Designing an antibody against RuvA

A glutamate juts from a helix of the bacterial Holliday junction branch migration subunit RuvA, close to a nonpolar patch of proline and leucine. This surface is the target for an antibody Fv.

Target sequence: MIWEIEGKVKRKGPTWAILDVNGVGFKVIVPLTTSERLRVGKDFLLYTAMLIRDEKPELYGFSEERERDIFLSLIEIPGIGPRTVISLFSGITVEEFEHAVERGDSSLLSSVKGIGKKKAERIIFELKGKLEKPERGDELAVRALVSLGYKKKEAEEKIRKIRKEKPELGVEELVKEALKG

Starting antibody: VH: DVQLQESGPSLVKPSQTLSLTCSVTGDSISARSWSWIRKFPGNRLEYMGYVLFNGIARYNPSLKSRISITRDTSKNQYYLDLNSVTTEDTATYYCANNQLDYWGQGTLVTVSA VL: DIVLTQSPATLSVTPGNSVSLSCRASQSIRDRLHWYQQKSHESPRLLIKAASERESGIPSRFSGSGSGTDFTLSINSVETEDFGMYFCQQDVLSIKTFGGGTKLEIK

All structures and outcomes here are computed rather than measured, so real binding may differ. Antibody residues carry H: or L: for the heavy or light chain, target residues have no prefix, and numbering is sequential along each chain.

At the start, H:Ser33 and H:Gln99 hydrogen-bond to that glutamate, Glu36, while H:Phe53 rests on Pro14, Thr15 and Leu32. The light chain meets Glu64, Glu95 and Glu96. Each round mutates the running best, initially this design.

Round 1. If H:Arg58 to Met and L:Lys49 to Glu were the only differences from the running best, would binding stay the same?

Prediction: No, it would decrease. H:Arg58 forms a salt bridge with Glu96, while the framework residue L:Lys49 sits near the similarly charged Arg39. Losing the bridge may outweigh any relief from repulsion, but the variant cannot be placed reliably, so its contacts are unknown. Neither mutation is kept.

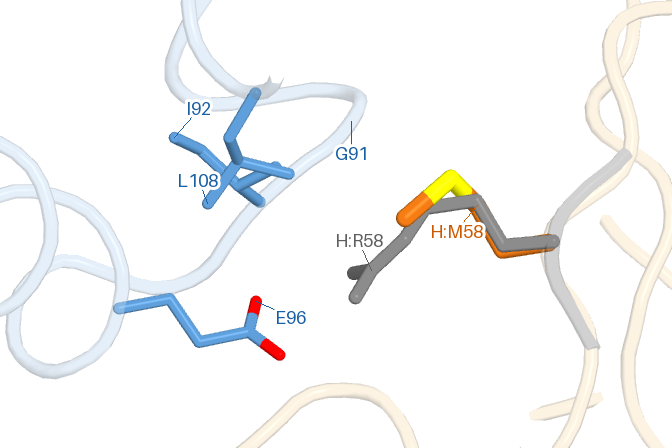
H:Arg58 to Met, overlaid on the earlier pose near Gly91 and Glu96, with the old side chain gray, the new one orange and target residues blue. Throughout, dashed lines are the polar contacts of just the one model drawn; only those that persist from model to model count as bonds in the text.

Round 2. Do H:Arg32 to Val and H:Leu52 to Gln improve binding?

Prediction: Yes. In CDR-H1, valine settles against Glu36, which arginine only grazes. In CDR-H2, glutamine lies against Leu32 and hydrogen-bonds to the Ser90 backbone, something a leucine side chain cannot do. Either closer fit could explain the gain, and both mutations carry forward.

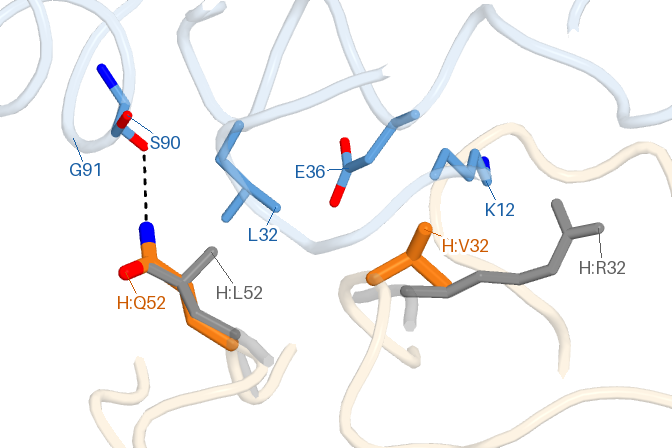
H:Leu52 to Gln and H:Arg32 to Val near Leu32, Glu36 and Ser90, with the old binder overlaid on the new pose.

Round 3. How does affinity change with H:Phe53 to Tyr and L:Arg32 to Lys?

Prediction: It rises. Tyrosine keeps an aromatic ring on Pro14 and Leu32. Lysine, in CDR-L1, keeps both the salt bridge to Glu64 and the proximity to positive Arg37. These unchanged contacts do not explain the gain. Both mutations join the running best.

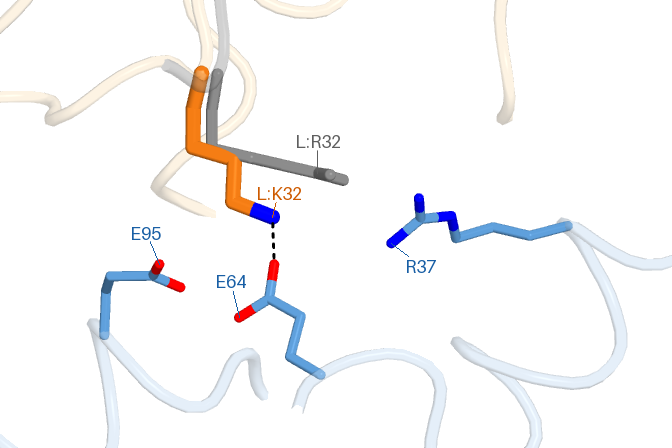
L:Arg32 to Lys beside Arg37, Glu64 and Glu95.

Round 4. Before H:Ala31 to Gln, H:Val32 to Gln, H:Arg58 to Lys and L:Arg30 to Lys go on an order sheet, do they hurt binding?

Prediction: No, they help. H:Gln31 skims Lys12, Gly13 and Pro14, and H:Gln32 touches Glu36 more lightly than valine. H:Lys58 trades the Glu96 salt bridge for a hydrogen bond to the Gly91 backbone. L:Lys30 keeps Glu95 but leaves Glu64 and Arg66, and L:Lys32 no longer sits near Arg37. Less repulsion between positive charges may contribute, though no mutation is isolated. All four are kept.

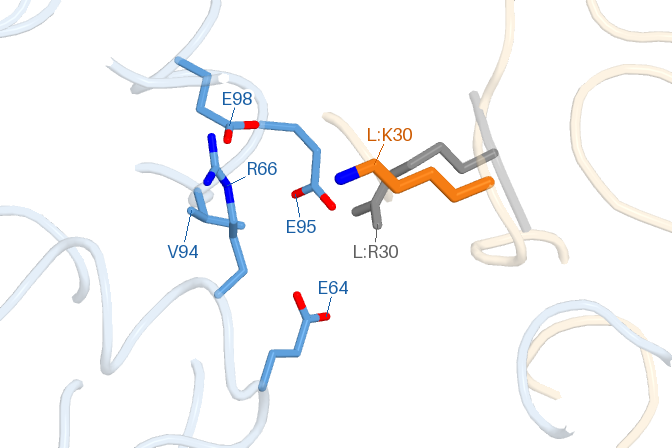
L:Arg30 to Lys with Glu64, Arg66 and Glu95.

Round 5. Are H:Gln31 to Phe and H:Gln52 to Arg harmful or helpful to the complex?

Prediction: Very harmful. Phenylalanine makes fuller contact with Pro14 and arginine still lies on Leu32, while H:Ile56 loses its contact with Lys113. A long, charged side chain may suit the space by Leu32 poorly, but the contacts do not clearly account for so large a drop. The pair is discarded.

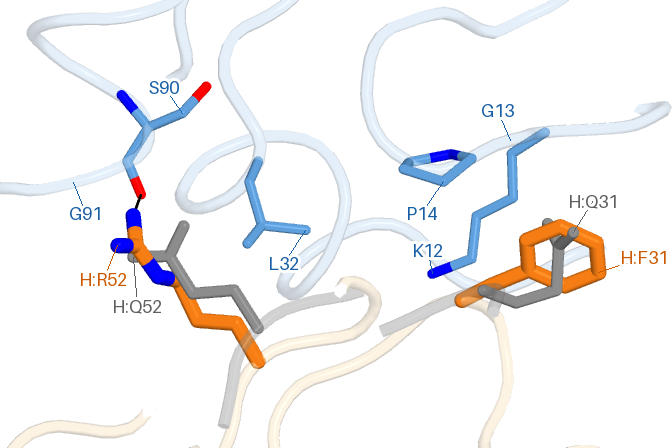
H:Gln52 to Arg and H:Gln31 to Phe near Pro14, Leu32 and Ser90.

Round 6. How is binding affected by H:Ser30 to Glu, H:Gln31 to Met, H:Tyr53 to Trp and L:Ser94 to Asn?

Prediction: Very negatively. H:Glu30 and H:Met31 remain peripheral, and tryptophan covers the same patch as tyrosine. In CDR-L3, asparagine keeps the main-chain hydrogen bond to Glu96, but its side chain bonds to the Gly91 backbone instead of that glutamate. L:Lys32 also nears Arg37, and H:Ile56 leaves Lys113. Losing serine's hold on Glu96 is one plausible cause, and nothing is kept.

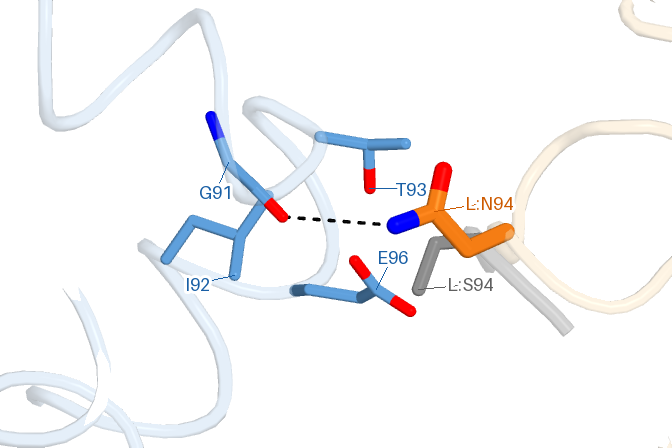
L:Ser94 to Asn with Gly91, Thr93 and Glu96.

Round 7. With only H:Asn54 to Val and H:Gln99 to Glu changed, would binding stay the same?

Prediction: No, it would decrease sharply. Valine gains contact with Pro14 and Leu32, while glutamate in CDR-H3 gives up Glu36 for a salt bridge with Arg39. The antibody shifts, gaining contacts at Lys12 and Leu38 but losing the H:Ser33 main-chain bond to Glu36 and the H:Ile56 contact. The new interactions apparently cannot make up for the disturbed fit around Glu36. The running best stands.

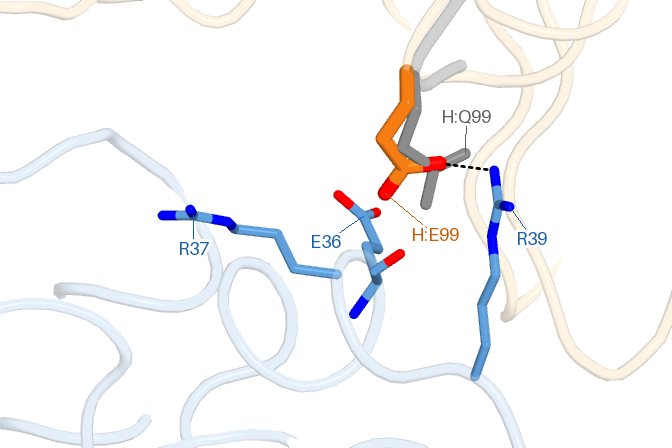
H:Gln99 to Glu near Glu36, Arg37 and Arg39, with the old binder overlaid on the new pose.

Round 8. Do H:Asp101 to Glu and L:Asp91 to Glu improve binding?

Prediction: No, they are roughly neutral. H:Glu101 preserves the salt bridge with Arg39, and L:Glu91 still only brushes Thr93, so the longer acids seem tolerated. H:Ile56 loses Lys113 here too, suggesting that this loss alone does not explain the earlier drops. Neither mutation is adopted.

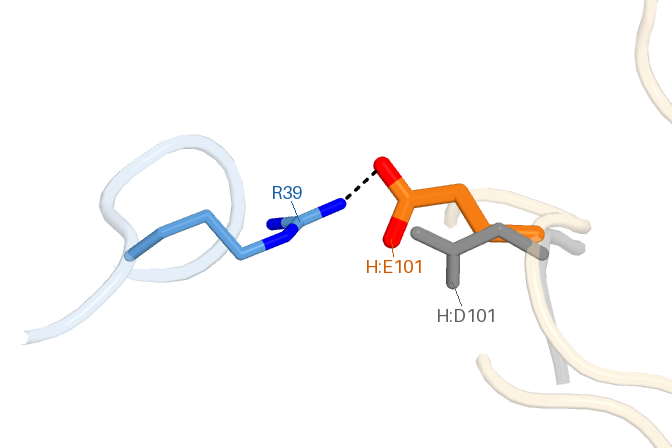
H:Asp101 to Glu beside Arg39.

Round 9. What happens to affinity with L:Lys32 to Asn and L:Ser94 to Gly?

Prediction: It falls steeply. In the running best, L:Lys32 pairs with Glu64 and Glu95, and L:Ser94 hydrogen-bonds to Glu96. The mutations remove a charge and a hydroxyl suited to these acids. That is a likely cost, although the variant has no dependable pose to inspect. Both are dropped.

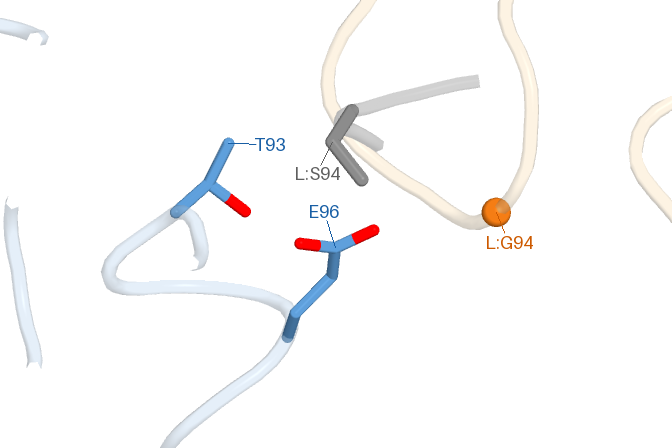
L:Ser94 to Gly, overlaid on the earlier pose near Thr93 and Glu96.

Round 10. Would ordering H:Tyr53 to His with L:Lys32 to Asn hurt binding?

Prediction: Yes, binding suffers. The smaller histidine ring keeps Pro14 and Leu32 but loses Thr15. Asparagine hydrogen-bonds to Arg37 in place of lysine's salt bridges, and L:Lys30 also lets go of Glu95. Weaker charge pairing, reduced ring coverage or both may be responsible. The running best is unchanged.

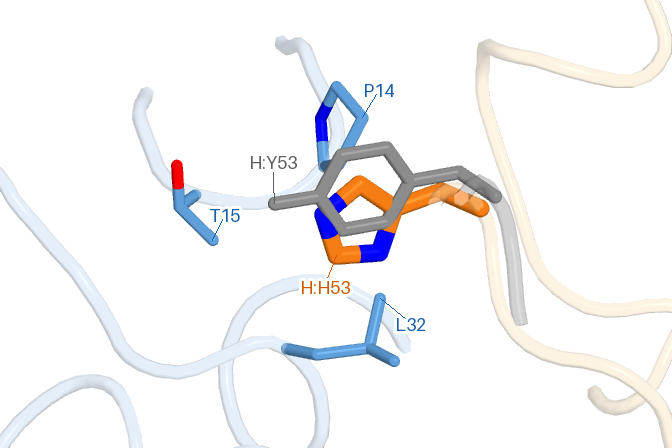
H:Tyr53 to His near Pro14, Thr15 and Leu32, with the old binder overlaid on the new pose.

Round 11. Are H:Tyr53 to Phe and L:Ser94 to Asp harmful or helpful?

Prediction: Harmful. Phenylalanine touches the same residues as tyrosine. Aspartate retains only the main-chain bond to Glu96 and puts a negative charge near that acid, which probably suits it less than a hydroxyl. Elsewhere, L:Lys30 gains Glu64, L:Lys32 approaches Arg37, and H:Ser33 loses its main-chain bond to Glu36. Neither mutation stays.

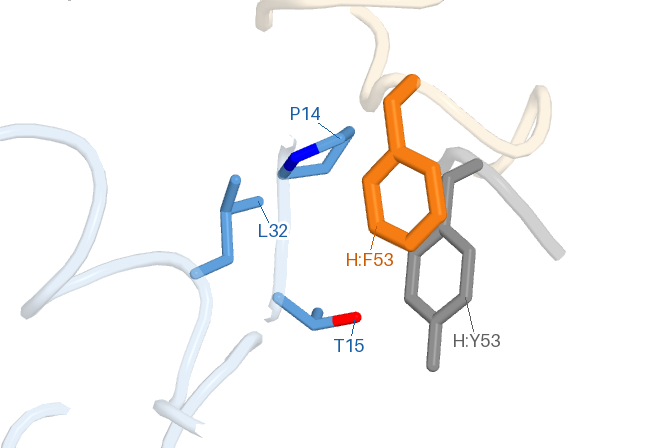
H:Tyr53 to Phe with Pro14, Thr15 and Leu32.

Round 12. How do L:Lys32 to Gly and L:Ser94 to Asn affect binding?

Prediction: Very negatively. Glycine makes no lasting contact, so the bridges to Glu64 and Glu95 vanish, along with the one from L:Lys30. Asparagine bonds to Glu96 and the Gly91 backbone but lacks serine's main-chain bond to Glu96. The light chain's hold on the acidic patch again seems weakened, and the pair is set aside.

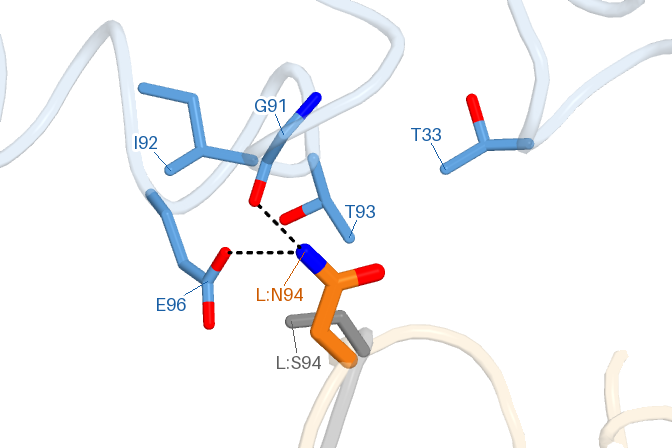
L:Ser94 to Asn near Gly91, Thr93 and Glu96, with the old binder overlaid on the new pose.

Round 13. If H:Asp101 to Gln and L:Val92 to Phe were the only changes, would binding stay the same?

Prediction: No, it would decrease. Glutamine replaces the Arg39 salt bridge with a hydrogen bond. Phenylalanine keeps valine's main-chain bond to Thr93 and its contact with Glu95, but L:Lys32 loses Glu95 and nears Arg37. The missing charge or the added bulk could be the cause. Neither carries forward.

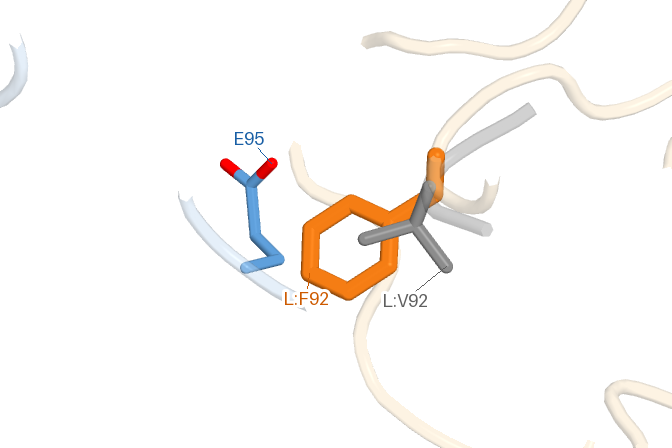
L:Val92 to Phe beside Glu95.

Round 14. Does L:Val92 to Ile improve binding?

Prediction: No, it is roughly neutral. Isoleucine, branched like valine, lies against Glu95 and keeps the main-chain bond to Thr93, while H:Ile56 slips off Lys113. The extra carbon appears to fit without adding anything, so valine stays.

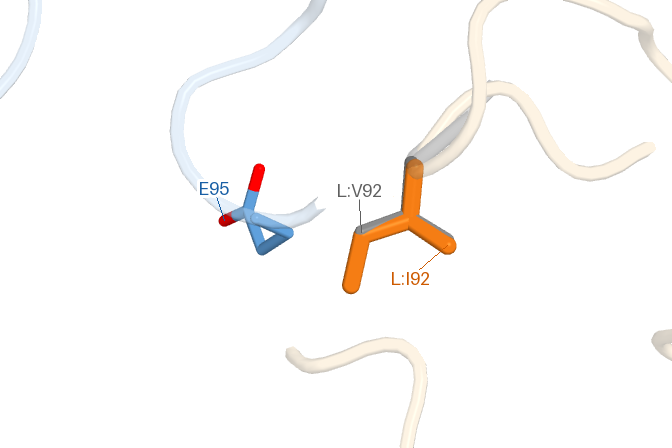
L:Val92 to Ile beside Glu95, with the old binder overlaid on the new pose.

Round 15. How does affinity change with H:Ser30 to Met?

Prediction: It rises. This CDR-H1 mutation comes alone, so the gain belongs to it. Yet serine and methionine both merely graze Pro14, leaving the reason unexplained by the contacts. Methionine enters the running best.

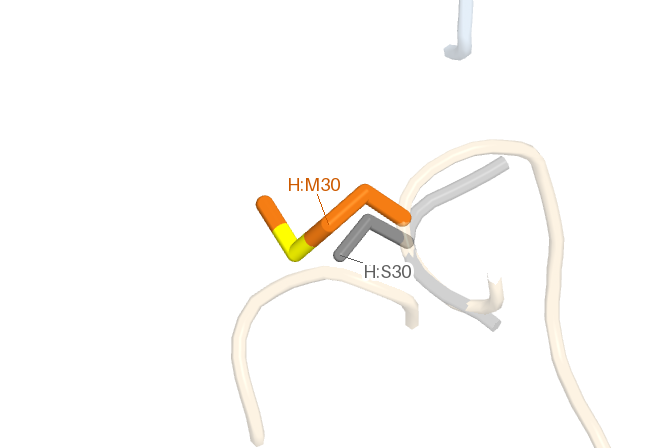
H:Ser30 to Met, with no target residue close enough to be drawn.

Round 16. Before H:Gln31 to Glu and H:Ser33 to Tyr are ordered, do they hurt binding?

Prediction: Yes, binding suffers badly. H:Glu31 stays in light contact with the target. Tyrosine leans on Leu32 and Thr33 but loses serine's main-chain and side-chain bonds to Glu36, although H:Gln99 gains a bond there. The ring is plausibly too large to hold the glutamate as serine does. Both mutations are rejected.

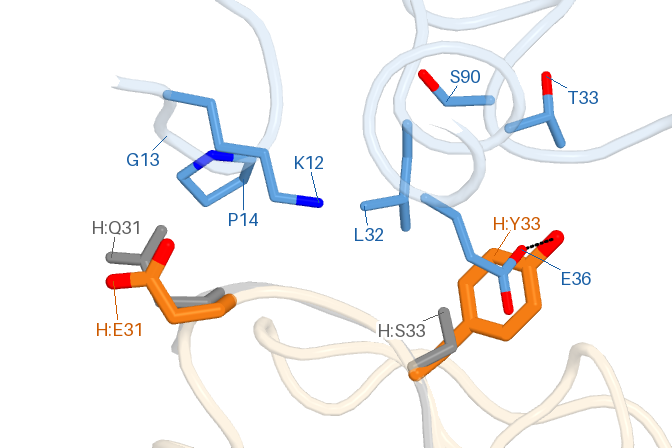
H:Ser33 to Tyr and H:Gln31 to Glu near Pro14, Leu32, Thr33 and Glu36.

Round 17. Are H:Gln31 to Val, L:Lys32 to Arg, L:Glu55 to Met and L:Leu93 to Asn harmful or helpful?

Prediction: Very harmful. H:Val31 loses glutamine's glancing contacts, and L:Arg32 pairs with Glu64 but not Glu95. L:Met55, like the glutamate it replaces, makes no consistent contact. L:Asn93 still lies against Glu96, and H:Gln99 gains a bond to the Glu36 backbone. The lost salt bridge may matter, but the four effects cannot be separated. None is kept.

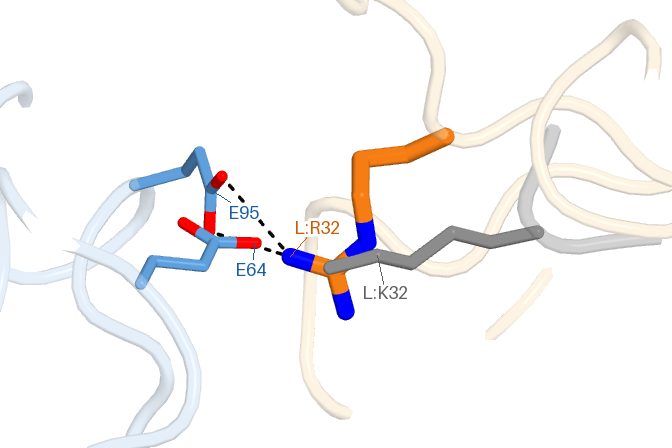
L:Lys32 to Arg with Glu64 and Glu95.

The overall best is the round 15 design, which also carries the mutations of rounds 2, 3 and 4. It is predicted to bind far better than the start, with a confidently modelled interface.

Final antibody: VH: DVQLQESGPSLVKPSQTLSLTCSVTGDSIMQQSWSWIRKFPGNRLEYMGYVQYNGIAKYNPSLKSRISITRDTSKNQYYLDLNSVTTEDTATYYCANNQLDYWGQGTLVTVSA VL: DIVLTQSPATLSVTPGNSVSLSCRASQSIKDKLHWYQQKSHESPRLLIKAASERESGIPSRFSGSGSGTDFTLSINSVETEDFGMYFCQQDVLSIKTFGGGTKLEIK

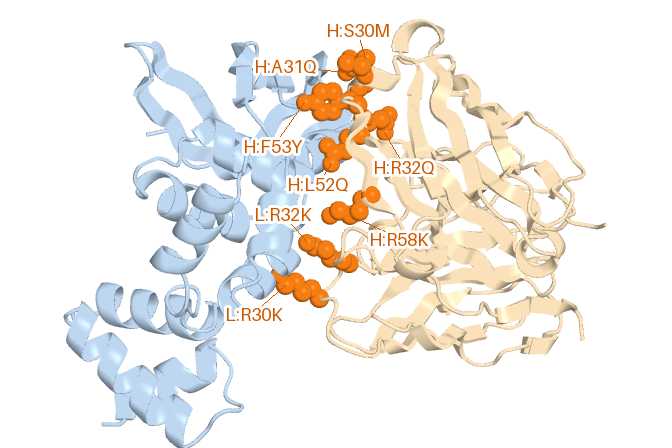
The final complex, with the target pale blue, the antibody pale orange and side chains that differ from the start as orange spheres.

On the heavy chain, the predictions favor a small hydrogen-bonding residue, H:Ser33, at Glu36, with neutral H:Gln32 and H:Gln99 alongside. They favor the aromatic H:Tyr53 over Pro14 and Leu32, the donors H:Gln52 and H:Lys58 at the Ser90 and Gly91 backbone, and an acid at H:101 facing Arg39. H:Met30 is predicted to help for reasons that remain unclear.

On the light chain, they favor positive charge from L:Lys30 at Glu95 and from L:Lys32 at Glu64 and Glu95, held clear of Arg37 and Arg66. Valine or isoleucine suits L:92, while L:Leu93 and the small hydroxyl of L:Ser94 meet Glu96.

The predictions argue against bulk at H:33 or L:92, arginine at H:52, acids at H:99 or L:94, other replacements for L:Ser94, and loss of charge at L:32 or H:101. Most of these preferences come from combined mutations, so the overall pattern is better supported than any one substitution.